# Changing a minibinder against a TfoX N-terminal domain-containing protein

The surface this minibinder covers is a small patch of β-strand framed by loops. The strands present tyrosine and methionine side chains, while the loops carry several lysines and stretches of accessible backbone. The patch belongs to a TfoX N-terminal domain-containing protein, and the sequence used here may be just one domain of it.

Target sequence: MWDAKLKVYDELVAKCTRFKRKGKTVPYTSANGYMFSLLNKAGEIGIRFSKEVQEKYISEFNSGLYKSHNAIMKGYVLIPDEMLKNLNNVAKYLDESYDHVMSLEPK

Starting binder: QSFVAGLAEIARDGTEEEAVDFLRNVGGVYFENFKARQSPAAVARLRRELAEILKNQPEAVRRMFERVFGQ

Folding the sequences together gives this model.
Amino acid sequence: MWDAKLKVYDELVAKCTRFKRKGKTVPYTSANGYMFSLLNKAGEIGIRFSKEVQEKYISEFNSGLYKSHNAIMKGYVLIPDEMLKNLNNVAKYLDESYDHVMSLEPK
Amino acid sequence: QSFVAGLAEIARDGTEEEAVDFLRNVGGVYFENFKARQSPAAVARLRRELAEILKNQPEAVRRMFERVFGQ
């Protein structure tokens, strides 16, 4: 179960050229000092956006808030399993998330 | 898996970069929520537990811990 979820996450990240998957125990991506995607222990993928875009995508994806280690992750959208059937499409959202965090003040 | 258990796993099996990023990004959100719901005594106990988990970590990790949790 977990290994299959990790494989999907790694395939997703590999479709993007501007960043790589980090972490040995907590798989994630980060840029400009911000994490912007994670694979949680439940095998769920979350992607970070601005507040307004998060609200839009939660509605559009028919999804919800994203949690990792019992914390609601601000700006993250839970990516439904149905969307993960088309990783090329999800990769576009992951690229958008990267652009978002690169627009923020570096930390 | 709880934040504390996750950090302990990273301390054992993770990288320095992973620990720093986890503290900065996940730790910050966790601590804000914890402080809003818990007594000052519980906050002090949490900080002691986390410090013990991280005591043998590289300086960069321990500094990030103090930045996020050591206010």

Every structure and every statement about binding below comes from computation, and none from experiment.

In the starting model, the binder's second helix provides much of the interface. Its E17 forms a salt bridge with target K22, and its E18 hydrogen-bonds to the target loop running from K24 to V26. Further along, binder D21 and N25 meet the strand residues Y28 and M35. From the first helix, binder E9 pairs with target K41.

Each mutant is built on, and compared with, the best design so far, called the baseline. At the outset this is the starting binder.

## F3I

Binder F3, in the first helix, only grazes target H69. With isoleucine in its place, predicted affinity is essentially unchanged, and the baseline stays. I3 brushes the same histidine, which suggests that this contact does not need an aromatic ring.

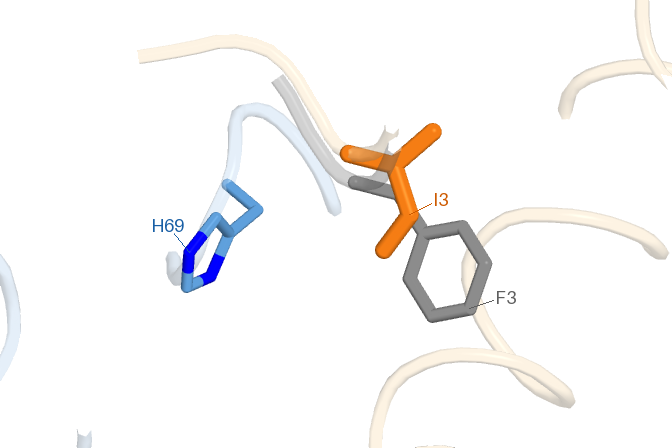
F3I beside target H69, with the old side chain in gray, the new one in orange and the target in blue. In every panel, a dashed line is a polar contact in that particular model; the text follows the consensus of the predictions, so the two can differ.

## D13N and D21A

This mutant removes two binder carboxylates: D13, at the fringe of target K24 and T25, and D21, which lies against target Y28 and hydrogen-bonds to it. Predicted affinity holds level, and neither change is kept. N13 remains peripheral, A21 touches Y28 without the hydrogen bond, and binder E18 gains contact with target K24. The bond to Y28 looks dispensable, although the two changes could be offsetting each other.

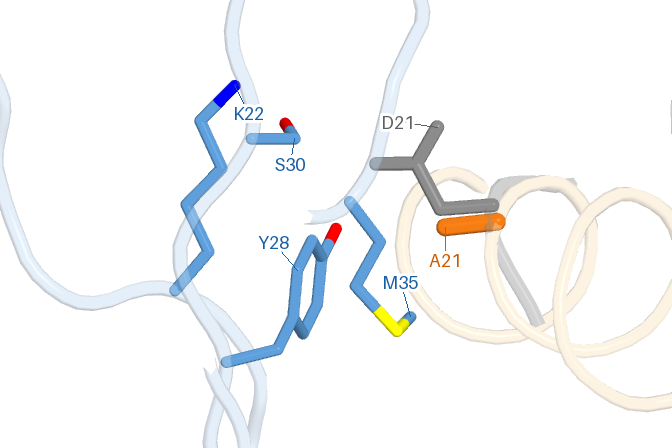
D21A with target K22, Y28, S30 and M35.

## Q1M

The binder's N-terminal Q1 rests against target K41 and H69 and hydrogen-bonds to the histidine. Methionine leaves predicted affinity where it was, so the baseline stands. M1 touches both residues but gives up the hydrogen bond, while binder V29 settles against target A71. The polar end of the glutamine apparently contributes little.

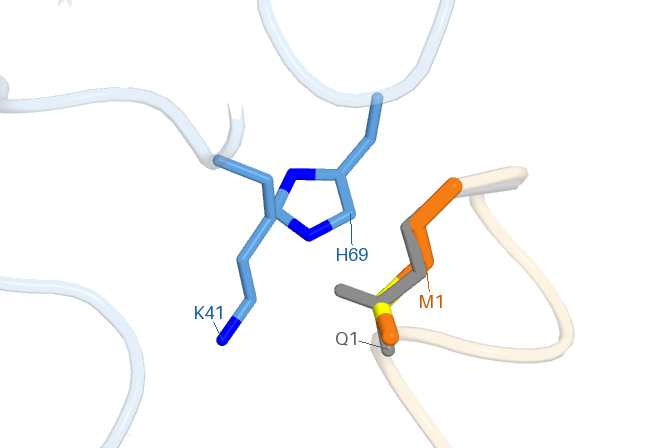
Q1M with target K41 and H69.

## A41E

Binder A41 sits in the third helix and has no stable contact with the target. Changing it to glutamate makes no appreciable difference to predicted affinity, and alanine stays. The longer, charged side chain finds no partner either, presumably because it is too far from the interface.

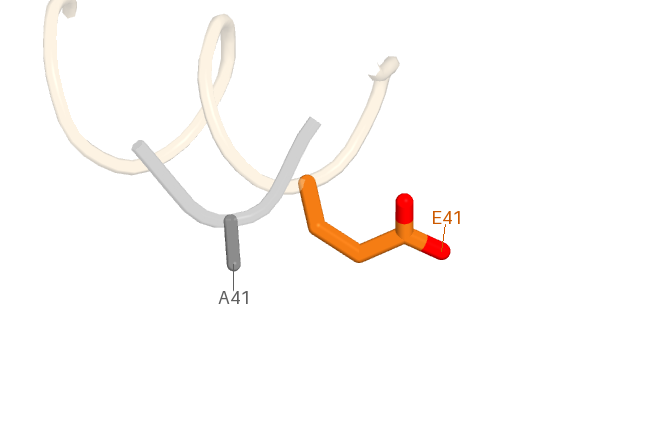
A41E on the binder, with no target residue near enough to be drawn.

## D21K

Here binder D21, the hydrogen-bond partner of target Y28, becomes lysine. Predicted affinity decreases, and the change is dropped. The mutant cannot be placed reliably on the target, so there are no new contacts to read. Since alanine is tolerated here, the likely problem is what lysine adds: a long, positive side chain near target K22.

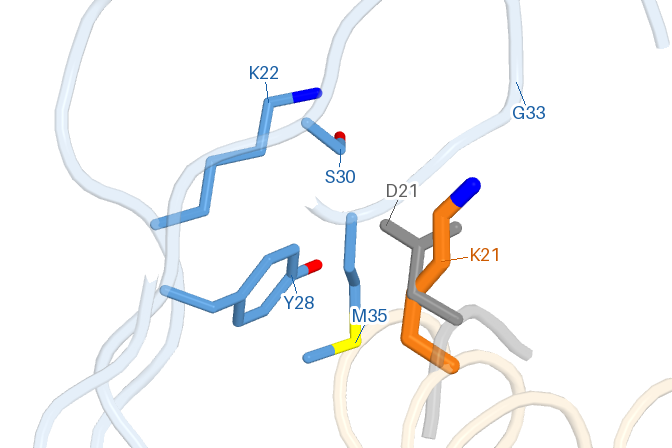
D21K with target K22, Y28, S30, G33 and M35.

## R24W

Binder R24, on the second helix, leans against the target's C-terminal K107. Tryptophan gives about the same predicted affinity and is not carried forward. W24 keeps the K107 contact and adds a hydrogen bond to the backbone of target G33. A bond at the edge of the site may gain little over one to water.

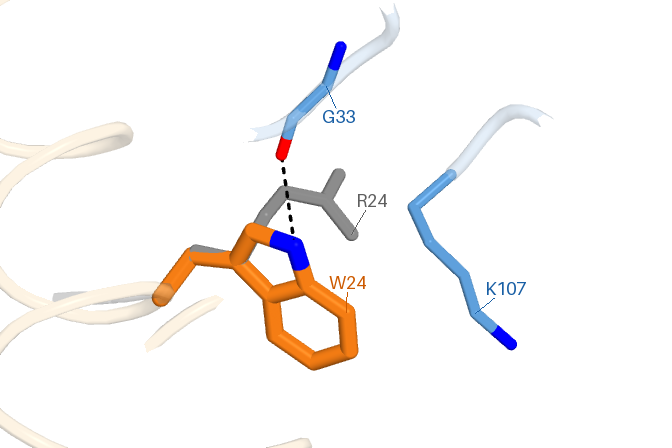
R24W with target G33 and K107.

## E18K

Binder E18 lies against target G23 and Y28 and hydrogen-bonds to the backbone of K24, T25 and V26, as well as to the T25 side chain. On changing it to lysine, predicted affinity decreases sharply, so glutamate stays. No dependable binding geometry emerges for the mutant. A carboxylate is well suited to a loop offering backbone NH groups, whereas lysine cannot accept those bonds and is probably repelled by target K22 and K24.

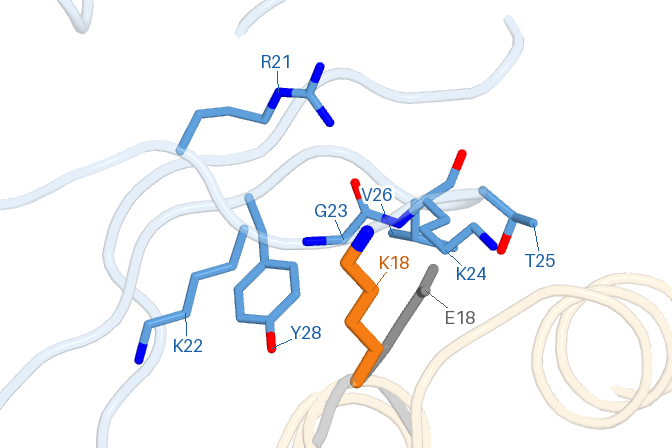
E18K laid onto the earlier design's pose, with target R21 through V26 and Y28.

## Q1I

Isoleucine replaces binder Q1, which touches target K41 and H69 and hydrogen-bonds to the latter. Predicted affinity neither rises nor falls appreciably, leaving the baseline as it is. Like methionine, I1 keeps both neighbours without the hydrogen bond, another sign that this terminal position is permissive.

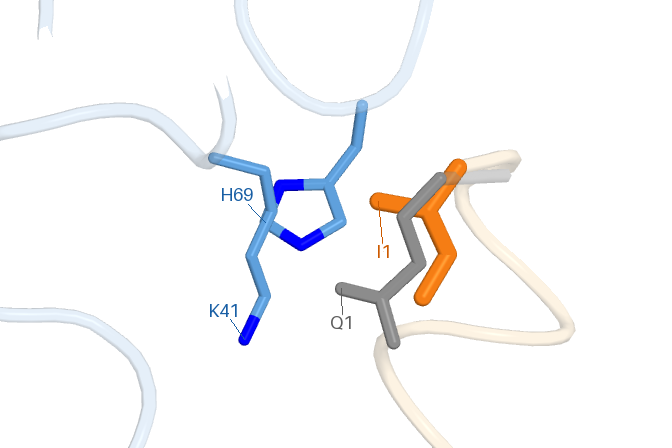
Q1I with target K41 and H69.

## F3Y

This change adds a hydroxyl to binder F3, whose contact with target H69 is marginal. The mutant matches the baseline in predicted affinity and is set aside. Y3 still only skims H69, so the hydroxyl seems to find no use. Elsewhere, binder N25 picks up contact with target Y34, without evident benefit.

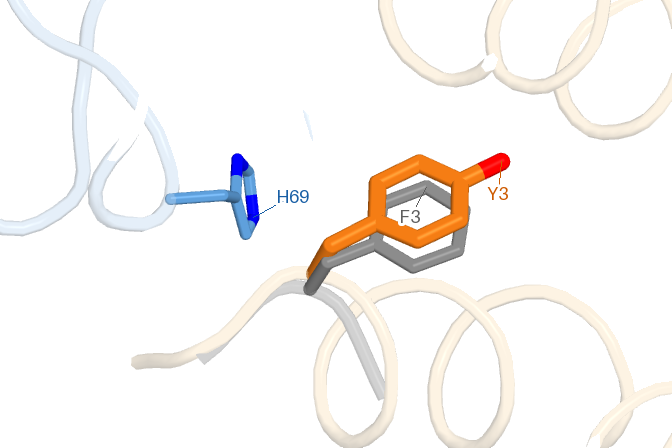
F3Y beside target H69.

## Q1H and F22S

Binder Q1, next to target K41 and H69, becomes histidine, while binder F22, which rests on target V26 and H69, shrinks to serine. Predicted affinity is about the same, and the pair is not kept.

The binder does shift, however. H1 has no lasting contact, S22 only brushes target G23 and Y28, and binder T15 and E17 let go of target K24 and K22, respectively. In exchange, binder F3 meets target H69, I10 meets target T25, and D13 hydrogen-bonds to the backbone of target K24. These new contacts may compensate for the lost ones, so the result does not show that F22 is idle in the original pose.

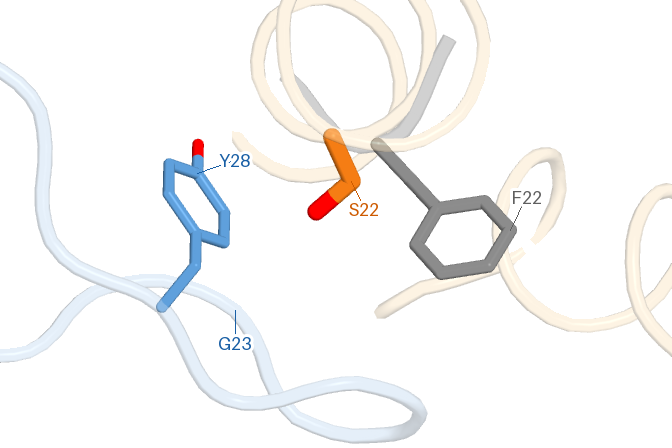
F22S with target G23 and Y28, the old binder laid onto the new pose.

## N25L

Binder N25 sits against target M35 and hydrogen-bonds to its backbone. With leucine, similar in size but nonpolar, predicted affinity decreases, and the baseline is retained. The mutant's placement is too uncertain to interpret. Leucine probably covers a polar backbone group on the strand while offering it no hydrogen bond.

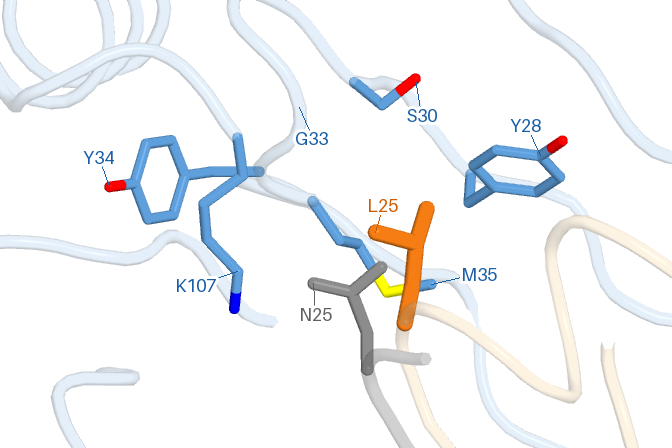
N25L with target Y28, S30, G33, Y34, M35 and K107.

## T15D

Binder T15, in the loop leading into the second helix, touches target K24. Aspartate increases predicted affinity, and this mutant becomes the baseline. D15 still lies against K24, while binder E18 gains close contact with target K24 and T25, and binder N25 with target Y34. No salt bridge appears at D15, but a negative charge plausibly suits this lysine-rich loop, and aspartate may also steady the start of the helix.

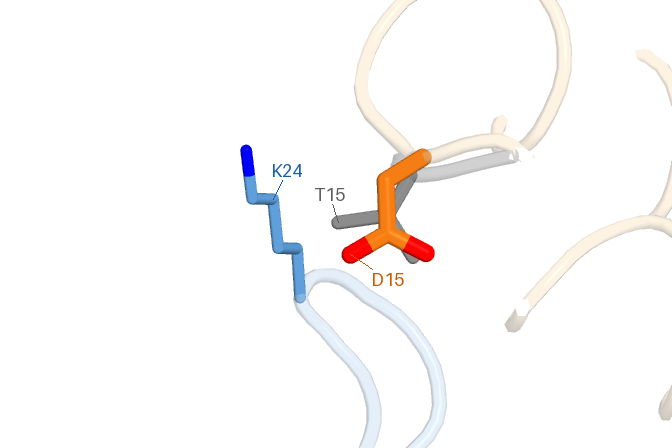
T15D beside target K24.

## V29D and E49R

Binder V29, on the second helix, makes glancing contact with target A71 and I72, while binder E49, on the third, has no regular partner on the target. With aspartate and arginine in their respective places, predicted affinity increases, and both changes join T15D in the baseline.

D29 lies against target K74 and hydrogen-bonds to its backbone, and binder E32 now forms a salt bridge with the same lysine. R49 stays out of contact. The geometry points to D29 as the likelier contributor, but neither change is tested alone.

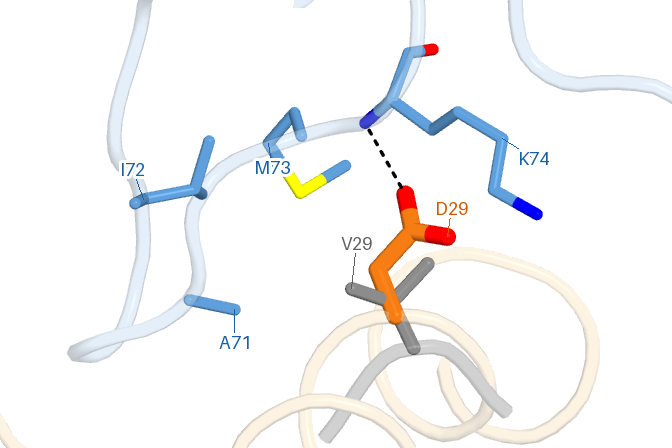
V29D with target A71, I72, M73 and K74.

## R24M

Methionine takes the place of binder R24, the neighbour of target K107. There is no real movement in predicted affinity, so arginine stays. M24 holds the K107 contact, though binder N25 loses touch with target Y34. Since tryptophan is also tolerated, the positive charge at this position appears unimportant.

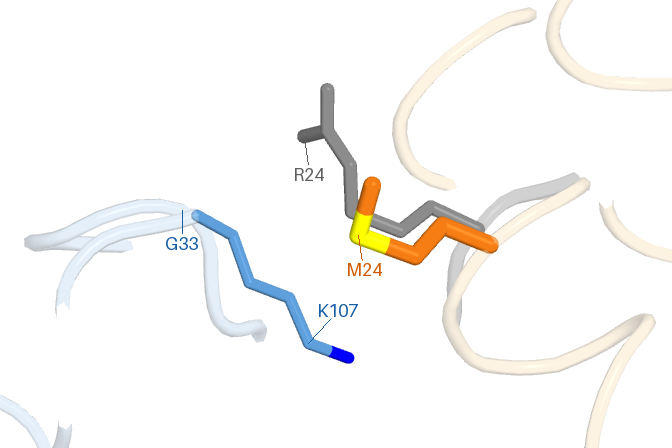
R24M with target G33 and K107.

## N25I

In the current baseline, binder N25 touches target Y34 and M35 and hydrogen-bonds to the M35 backbone. Isoleucine brings a large decrease in predicted affinity and is discarded. As with leucine, the model settles on no trustworthy arrangement. Both changes remove the side-chain amide, which supports the inference that its bond to the strand matters.

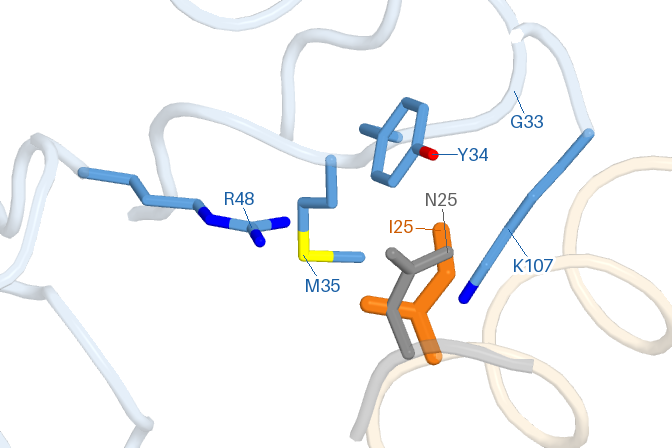
N25I with target G33, Y34, M35, R48 and K107.

## Y30S

Binder Y30, on the second helix, rests against target A71. When it is cut back to serine, predicted affinity decreases steeply, and the baseline keeps tyrosine. S30 makes no stable contact, and the binder moves. Its Q1 leaves target K41 and H69, its S2 meets target S68, and its F3 meets target M35 and M73. The large ring probably helps seat the helix against this loop, and the new contacts do not appear to make up for it.

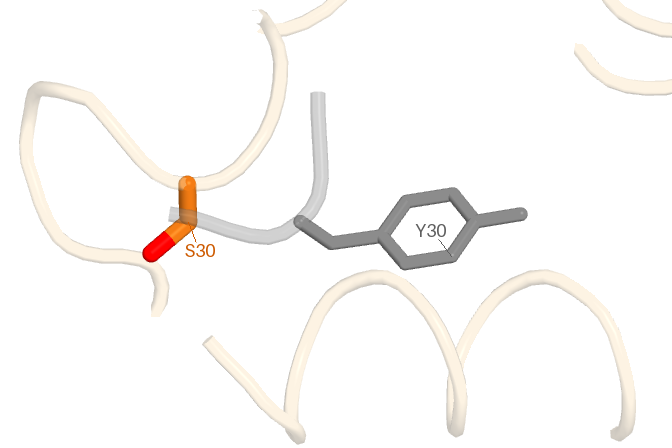
Y30S, the old binder laid onto the new pose, with no target residue near enough to be drawn.

## D21E

This change lengthens binder D21, which touches and hydrogen-bonds to target Y28, by one methylene. Predicted affinity stays level, and aspartate is retained. E21 keeps those interactions and adds a salt bridge with target K22 and a hydrogen bond to target S30, while binder N25 loses contact with target Y34. The richer contacts do not explain the flat result, though desolvating and ordering a longer side chain may cancel the gain.

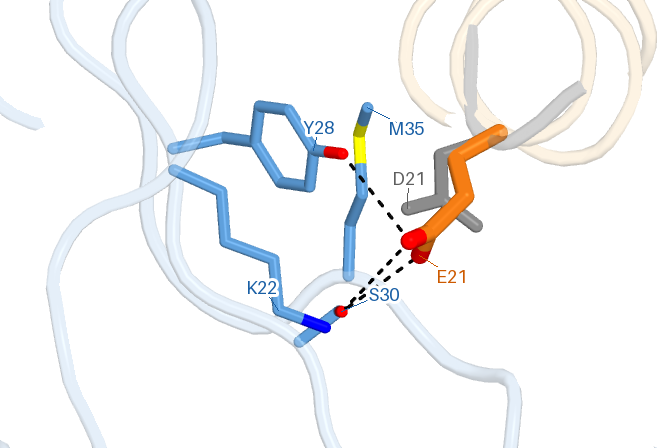
D21E with target K22, Y28, S30 and M35.

## N33Q

Binder N33, late in the second helix, has no persistent contact with the target. With glutamine, one methylene longer, predicted affinity increases greatly, and the change is added to the baseline. Q33 lies against target I72 and hydrogen-bonds to its backbone. The amide chemistry is the same, so the gain most likely comes from reach, which lets this end of the helix fasten onto the loop.

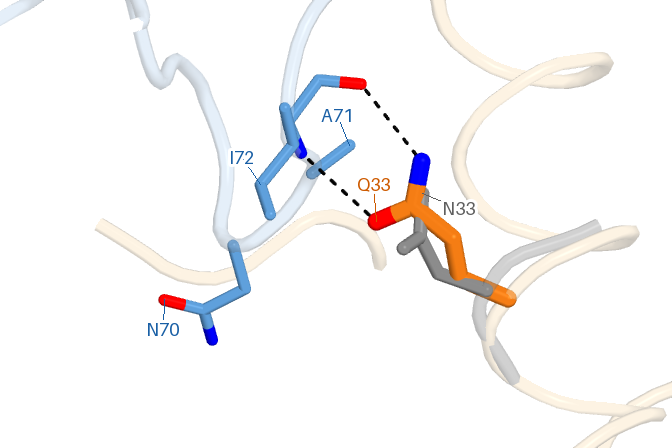
N33Q with target N70, A71 and I72.

## F3E

In this baseline, the backbone of binder F3 hydrogen-bonds to the backbone of target H69. Changing the side chain to glutamate decreases predicted affinity by a wide margin, so phenylalanine stays.

The backbone bond survives, but contacts are lost between binder Q1 and target K41, binder F22 and target H69, and binder V26 and target M73. Others appear: binder I10 and E18 meet target T25, and binder D21 forms a salt bridge with target K22. Isoleucine and tyrosine are tolerated here in the starting design, so a charge may be disturbing nonpolar packing that holds the helices against the target.

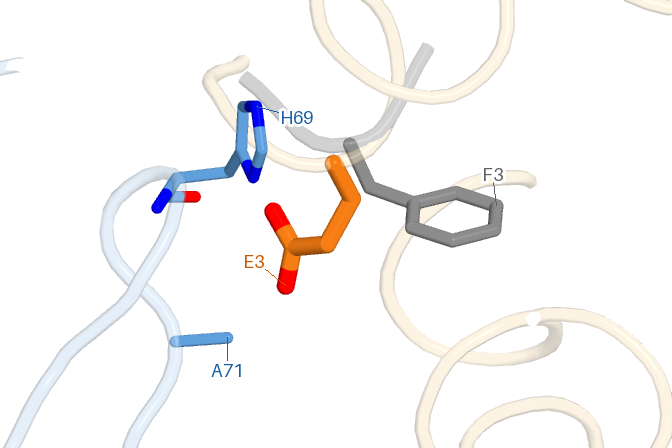
F3E with target H69 and A71.

## The design with T15D, V29D, N33Q and E49R

The best design is the N33Q mutant, which also carries T15D, V29D and E49R. Its predicted affinity is far higher than that of the starting binder, and its interface is modelled with confidence.

Final binder: QSFVAGLAEIARDGDEEEAVDFLRNVGGDYFEQFKARQSPAAVARLRRRLAEILKNQPEAVRRMFERVFGQ

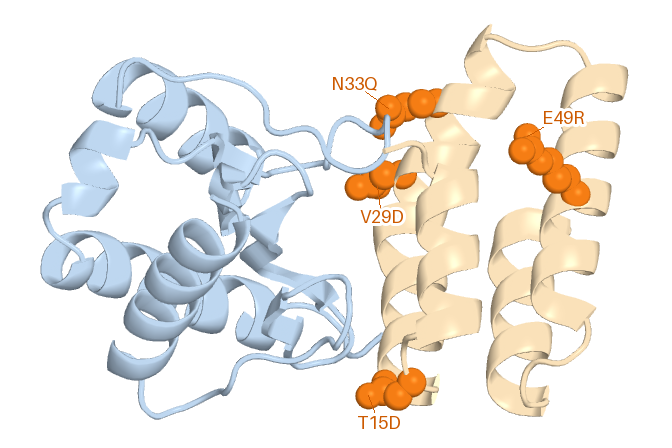
The whole final complex, with the target in pale blue, the binder in pale orange and the side chains that differ from the start as orange spheres.

## What this target wants from a binder

The predictions favor a helix whose polar side chains reach the target's backbone. Binder position 18 calls for glutamate, to engage the target loop from K24 to V26, and position 25 for asparagine, to bond to target M35. At position 33, glutamine reaches target I72 where asparagine falls short.

They also favor acidic residues near the target's lysines: binder E9 by K41, D15 by K24, E17 by K22, and D29 and E32 by K74. Of these, only D15 is tested alone, and D29 shares its result with E49R. A large ring is preferred to serine at binder position 30, and a bulky, uncharged side chain to glutamate at position 3. Binder I10, F22 and V26 supply further nonpolar contact in the final model.

Binder positions 1, 24 and 41 tolerate the changes tried, and position 21 accepts alanine or either acid, so an extra modelled hydrogen bond does not always raise predicted affinity. What the predictions argue against is lysine at position 18 or 21, a branched hydrophobic side chain at 25, trimming the ring at 30, and a negative charge at 3.